# Mutating a nanobody against a Bullifex HPt domain-containing protein

The target was an HPt domain-containing protein from Bullifex.

Target sequence, possibly one domain of the protein: MNIKAIASRIGMDYDNVIEDFCGDTSEVRKKLESFITDCNFTALESAVEQNDEELIKKCAHKVKKTGEKLGLTDLVKYAAILEDAKSGKISTSFEVLKNEYNKISEILQKEEEA

Starting nanobody, numbered sequentially along the chain: QVQLQESGGGLVQAGGSLRLSCAASGTTSDVYVDGWYRQAPGKQREWVAGITKSGLTGYADFVKGRFTISRDNAKNTVFLQMNSLKPEDTAVYYCNRAKTMASLSEGPWGKGTQVTVSS

Folding the sequences together gives this model.
């Protein structure tokens, strides 16, 4: 996986992320691979399906924290919006977050298979 | 449209093992994920495990360490090796294929394969 080459496509603040990991690009790669198969998003998806607003907030917060660690600035923005969303906005806010998650995941998977 | 056929379910005593198979017809894109879900009577379908085309794996917290997902690309088949089975693992197990882990939950769903774990 060539992280620098895809950083802008996945919305990653590359320089800040590399600095935060003290130059350990191998660890950044590991975290990105974990993102592809991570259970936090499937837990959020289940919480939305159950219409459990407290669990949605909790799971959205976890997705936001993951995005912050990986410098995924748009993902963080959309996760924060969902975390703070009122009942009538949850479905729309979740779909925006899901679209961003899917975009990032597809790019990472294609880079892994190359 | 992807056709999926689950098999390998059955009745087993607690502590036992089963190996589930999911035969998929063809591939519809360059990027895909296969996953296993399960549904016990009266409960929501829940994600168990997933595997990317490249072999990256992920597991739900409750099954990590006991189950192993794998694939045979030549046969276009995904497996779930289930060890140390517990009565609470009793469910119909479904497989699915999608572009991402997040899209696996959208279906379509097959008939599944019944796993029954007796105490």
């Amino acid at each position: 996986m060539n992280i620098k080459a895809i950083a802008s496509r996945i919305g990653m603040d590359y320089d800040n992320v590399i600095e935060d990991f003290c130059g350990d690009t191998s660890e950044v790669r590991k975290k990105l691979e974990s993102f592809i198969t991570d259970c936090n998003f499937t837990a959020l998806e289940s919480a939305v399906e159950q219409n459990d607003e407290e669990l949605i907030k909790k799971c959205a917060h976890k997705v936001k924290k993951t995005g912050e660690k990986l410098g995924l600035t748009d993902l963080v923005k959309y996760a924060a919006i969902l975390e703070d969303a009122k009942s009538g906005k949850i479905s729309t806010s979740f779909e925006v977050l899901k679209n961003e998650y899917n975009k990032i995941s597809e790019i990472l998977q294609k880079e892994e298979e190359a | 449209q992807v056709q999926l056929q689950e098999s390998g379910g059955g009745l087993v005593q607690a502590g036992g093992s089963l190996r589930l198979s999911c035969a998929a017809s063809g591939t519809t894109s360059d990027v895909y994920v296969d996953g296993w879900y399960r549904q016990a009577p009266g409960k929501q379908r829940e994600w168990v495990a997933g595997i990317t085309k490249s072999g990256l794996t992920g597991y739900a917290d409750f099954v990590k360490g006991r189950f192993t997902i794998s694939r045979d690309n030549a046969k276009n088949t995904v497996f779930l090796q289930m060890n140390s089975l517990k009565p609470e693992d009793t469910a119909v197990y479904y497989c699915n294929r999608a572009k991402t882990m997040a899209s696996l939950s959208e279906g379509p769903w097959g008939k599944g394969t019944q796993v029954t774990v007796s105490s």

None of these binders was made or assayed; all structures and binding effects are predictions.

## 1. L56V and S103D

With L56V in CDR2 and S103D in CDR3, the modelled interaction was weaker than for the starting design, which remained the reference. L56 had rested against target E33 and E112, while S103 had grazed target N102. The variant docked differently, placing V56 against target S91, T92 and E95 and D103 in a salt bridge with target K77. Neither mutation could be singled out as the cause.

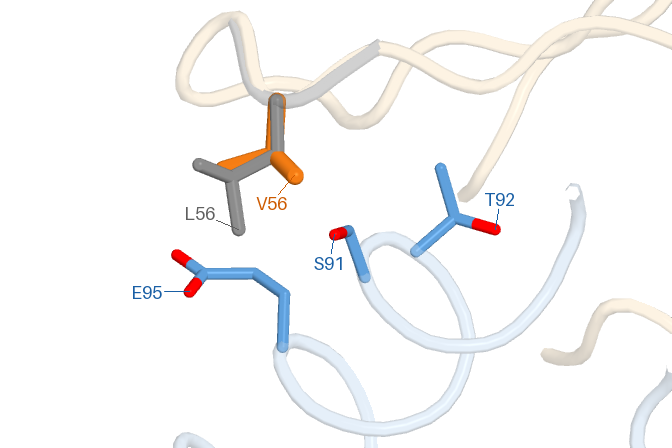
L56V near target S91, T92 and E95, with the old binder laid onto the new pose (old side chain gray, new orange, target residues blue). These views use one predicted model apiece and draw its polar contacts as dashes; only those that persist from model to model count as bonds in the text.

## 2. Y32N and L56E

Combining Y32N in CDR1 with L56E made the modelled interaction much weaker. Y32 had only brushed target Q109, and the variant had no reliable binding position. A glutamate at 56 might be repelled by target E33 and E112, although Y32N could also have contributed.

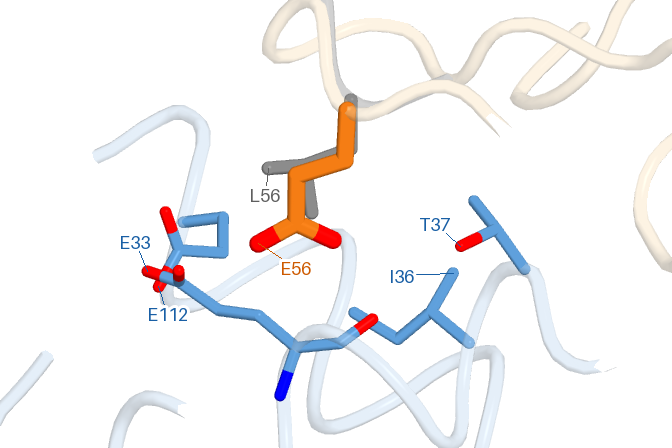
L56E, laid onto the earlier design's pose, beside target E33, I36, T37 and E112.

## 3. Y32H and L56G

Y32H with L56G weakened the modelled interaction greatly. The binder could not be placed with confidence. Glycine removed the side chain that had lain against target E33 and E112 and may have loosened CDR2, but its effect was not separated from that of Y32H.

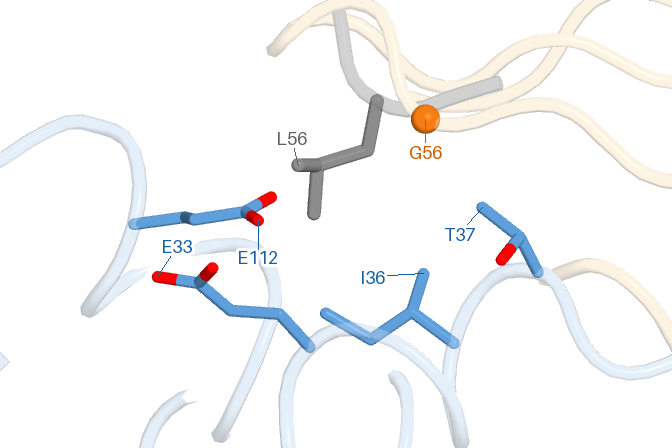
L56G with target E33, I36, T37 and E112.

## 4. T100V

After T100V in CDR3, the modelled interaction was far weaker. T100 had packed against target N102 and S105 and hydrogen-bonded to the former; the variant gave no dependable pose. Valine has nearly the shape of threonine, with a methyl in place of the hydroxyl, so the polar group probably mattered.

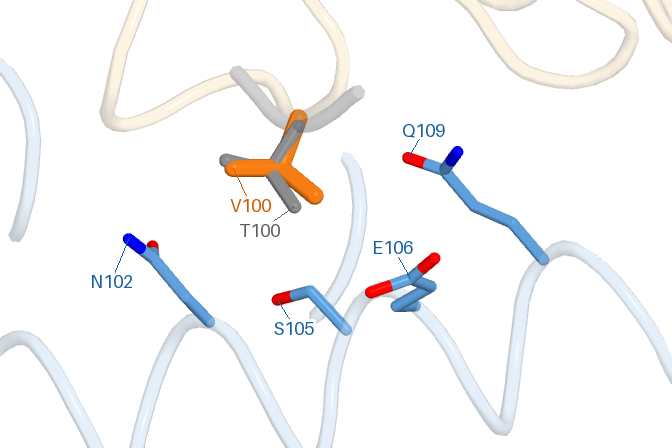
T100V among target N102, S105, E106 and Q109.

## 5. L56F

L56F alone produced a much weaker modelled interaction. No convincing complex emerged, so the new contacts were unknown. The rigid aromatic ring may have fitted poorly where leucine had nestled against target E33 and E112. Being hydrophobic was evidently not enough at this position.

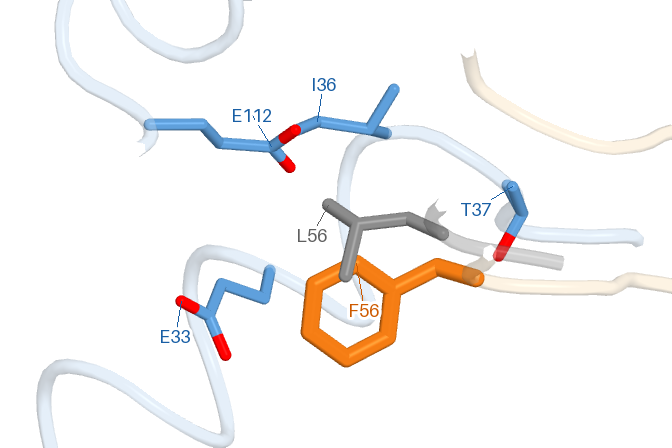
L56F beside target E33, I36, T37 and E112.

## 6. G58E and M101V

G58E in CDR2 and M101V in CDR3 together weakened the modelled interaction sharply. M101 had leaned on target T37, which G58 had just reached, and the variant's placement was uncertain. Either adding a charged side chain or exchanging flexible methionine for short, branched valine could have disturbed this patch.

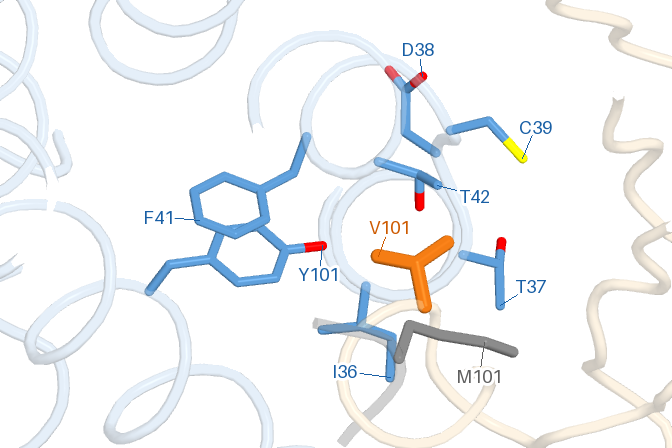
M101V with target residues including I36, T37, F41 and Y101.

## 7. V33N and S105R

The variant carrying V33N in CDR1 and S105R in CDR3 had a far weaker modelled interaction. V33 had made marginal contact with target Q109, and binder S105 had hydrogen-bonded to target E45. Arginine can pair with glutamate, yet no trustworthy pose resulted. It may have been too bulky, or V33N may have unsettled CDR1.

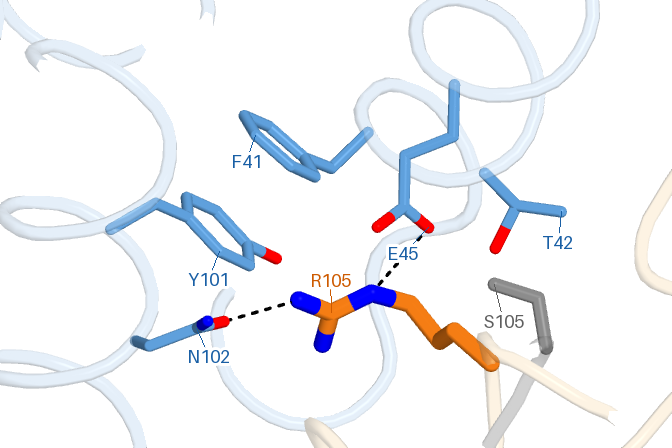
Binder S105R near target F41, T42, E45, Y101 and N102.

## 8. Y32H and T100V

Pairing Y32H with T100V gave a weaker modelled interaction than the reference, still the starting design. H32 skimmed target Q109 as tyrosine had. V100 lay against target N102, S105 and E106 but lacked threonine's hydrogen bond, while binder S54 gained contact with target E113. The loss was smaller than with T100V alone, though the contacts of H32 did not explain why.

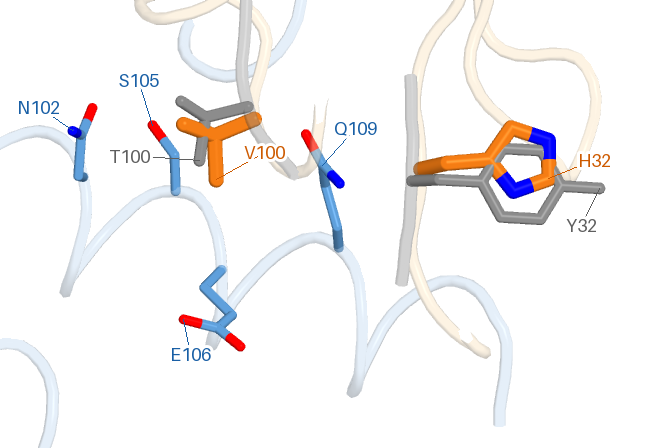
T100V and Y32H with target N102, S105, E106 and Q109.

## 9. A98G and K99R

With A98G and K99R in CDR3, the modelled interaction became stronger, and both were carried into the new reference. R99 kept lysine's packing against target E106 and its backbone hydrogen bond to target Q109. It added a salt bridge to target E106, despite approaching the positive charge of target K110. Binder K53 also gained a salt bridge, to target E113.

Arginine's broad guanidinium group plausibly engaged the glutamate better. Position 98 had no persistent target contact before or after, but glycine could have altered the loop, so the gain belonged to the pair.

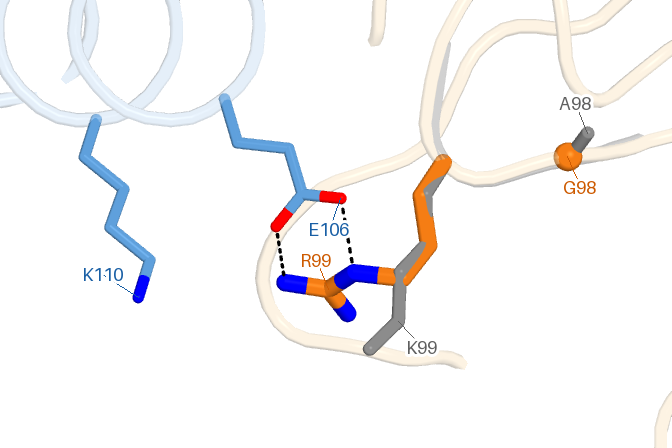
K99R and A98G with target E106 and K110.

## 10. M101P

M101P left the modelled interaction much weaker than that of the new reference. Methionine's packing against target T37 gave way to glancing contacts with target I36, T42, Y101 and S105. Proline probably lacked the reach to fill this space, a shortcoming it would share with the valine in variant 6, and it also restricts the backbone.

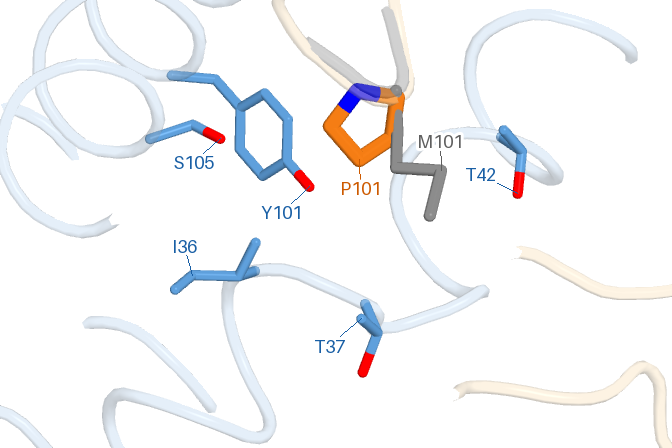
M101P among target I36, T37, T42, Y101 and S105.

## 11. R99H

R99H greatly weakened the modelled interaction. Histidine preserved the backbone hydrogen bond to target Q109, but offered target E106 a hydrogen bond in place of packing and a salt bridge. Binder K53 lost its bridge to target E113, although binder S54 gained a hydrogen bond to target E112. A shorter, mostly uncharged side chain seemed a poor match for this acidic stretch.

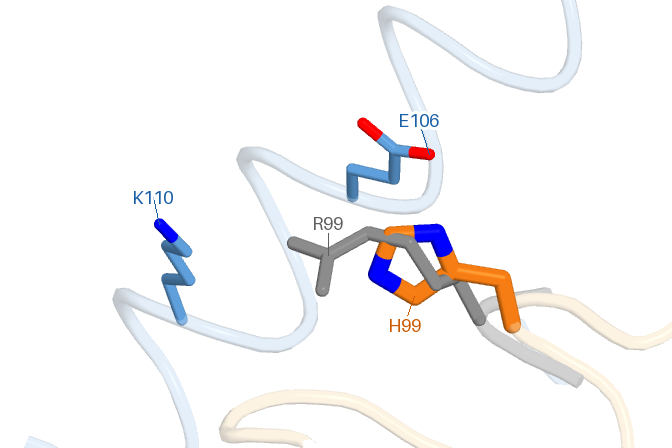
R99H beside target E106 and K110.

## 12. T100L

T100L made the modelled interaction far weaker. Leucine packed against target F41, Y101 and N102, giving up the hydrogen bond to target N102 and contact with target S105 and E106. Among other shifts, the backbone hydrogen bond from binder T57 to target T37 disappeared and one from binder A102 to target T42 formed. The larger, nonpolar side chain apparently forced its neighbours to readjust.

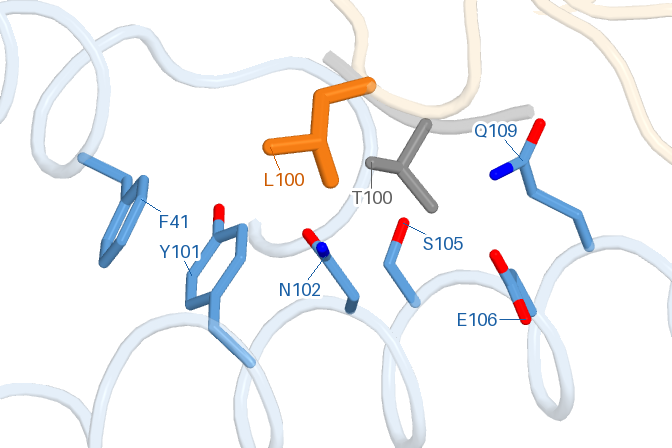
T100L with target F41, Y101, N102, S105, E106 and Q109.

## 13. V33P

With V33P, the modelled interaction grew weaker. Proline, like valine, scarcely reached target Q109, so the differences lay elsewhere. Binder V31 came away from target Q109 and K110, and binder K53 lost its salt bridge to target E113. New contacts from binder S54 and T100 did not compensate. Proline may have acted indirectly by reshaping CDR1.

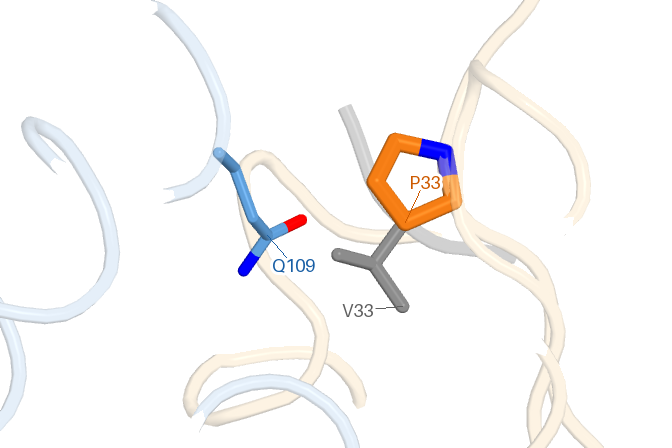
V33P next to target Q109.

## 14. T100N

T100N resulted in a much weaker modelled interaction. Asparagine still hydrogen-bonded to target N102 and touched target S105, but no longer packed against target N102 or E106. Binder K53 lost its salt bridge, and binder E106 drew near the similarly charged target E45. A hydrogen bond alone therefore seemed insufficient without threonine's compact, branched shape.

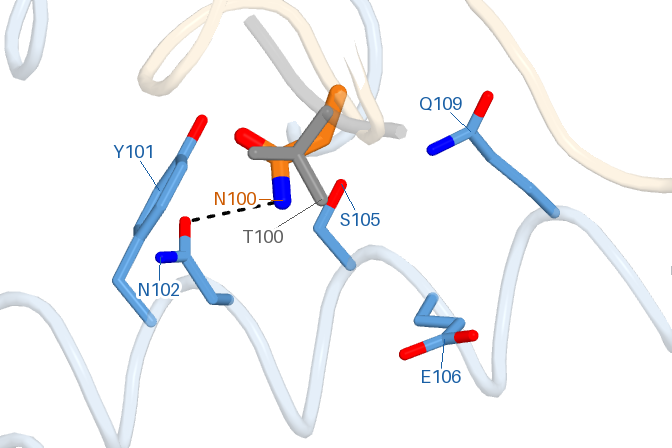
T100N among target Y101, N102, S105, E106 and Q109.

## 15. A102G

A102G in CDR3 strengthened the modelled interaction and joined A98G and K99R in the reference. Alanine had sat against target F41, K98 and Y101; glycine instead made a backbone hydrogen bond to target T42. Binder V31, T52 and L56 gained packing against target E106, Q109 and T37, respectively, and binder R99 no longer lay close to target K110.

The costs were binder T57's backbone hydrogen bond to target T37 and binder Q44's packing against target Q50. Removing a methyl group may have let the loops settle more favourably on the helices.

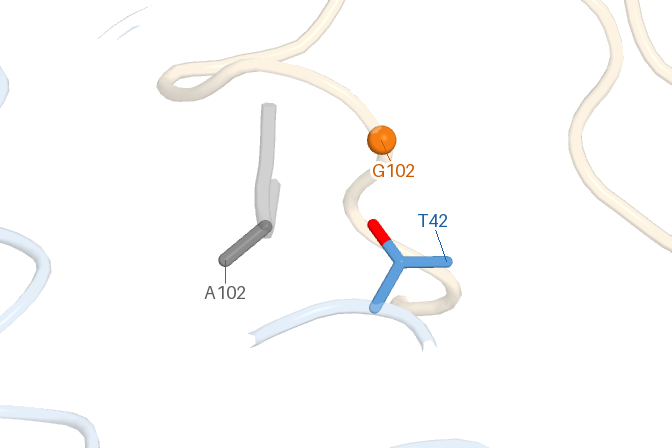
A102G near target T42, with the old binder laid onto the new pose.

## 16. T100G

On introducing T100G, the modelled interaction became far weaker. In this reference, T100 packed against target Y101, N102 and S105, without its earlier hydrogen bond. Glycine merely brushed target S105, while binder K53 lost its salt bridge and binder L104 its packing against target E45. Threonine's bulk probably helped to seat the loop.

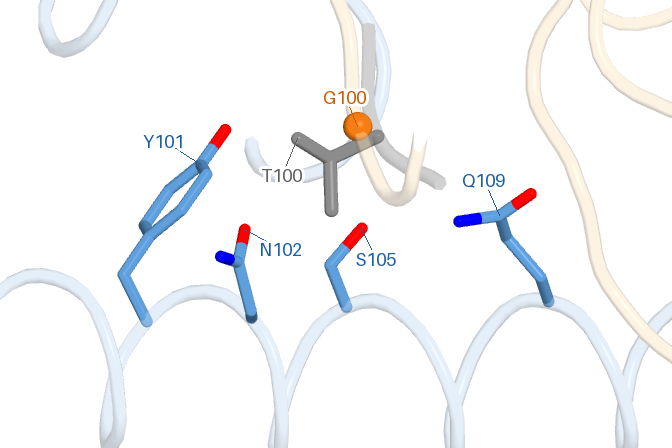
T100G with target Y101, N102, S105 and Q109.

## 17. D30S

D30S in CDR1 left the modelled interaction essentially unchanged and was not carried forward. Aspartate's salt bridge to target K110 was replaced by a faint contact with target E113, against which binder S54 now packed. The bridge may have contributed little, as is common when water competes for charged groups, or the new packing may have offset its loss.

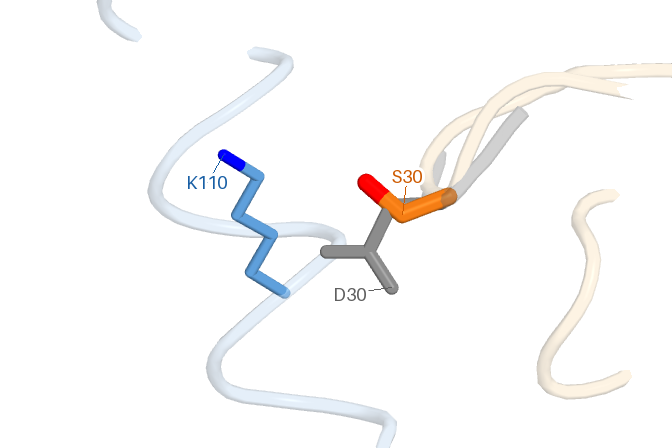
D30S beside target K110.

## The resulting design and the target's preferences

The best design was variant 15, carrying A98G, K99R and A102G. Its modelled interaction was far stronger than that of the starting nanobody, and its interface was predicted with moderate confidence.

Final sequence: QVQLQESGGGLVQAGGSLRLSCAASGTTSDVYVDGWYRQAPGKQREWVAGITKSGLTGYADFVKGRFTISRDNAKNTVFLQMNSLKPEDTAVYYCNRGRTMGSLSEGPWGKGTQVTVSS

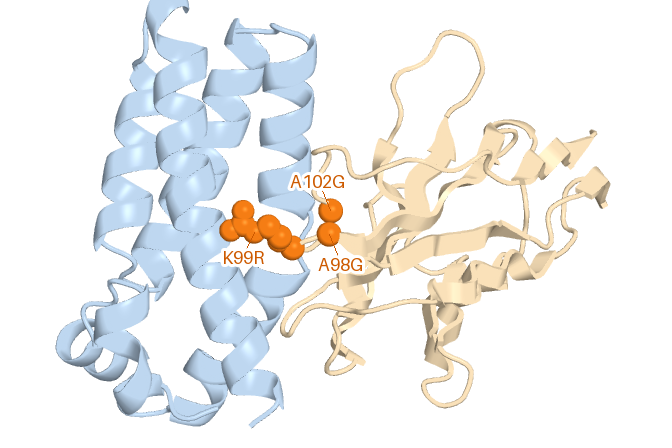
The whole final complex, with the target pale blue, the binder pale orange and side chains that differ from the start as orange spheres.

The predictions favoured an interface centred on CDR3: arginine at 99 to pair with target E106, compact and polar threonine at 100 against target Y101, N102 and S105, and long, flexible methionine at 101 against target T37. They preferred glycine at 102 beside target T42, whereas glycine at 98 was introduced only alongside K99R. Binder L104 and S105 added backbone hydrogen bonds to target E45.

Around this core, the favoured binder kept V31 against target Q109 and K110, a positive K53 opposite target E113, and medium-sized, aliphatic L56 against target E33, T37 and E112. Framework W47 and Q44, never varied, met target C39 and T42, and target Q50, respectively.

The predictions argued against valine, leucine, asparagine or glycine at binder position 100, histidine at 99, proline at 33 or 101, and phenylalanine at 56. Added charges at 56, 58, 103 and 105 were also disfavoured, though only as part of double mutations.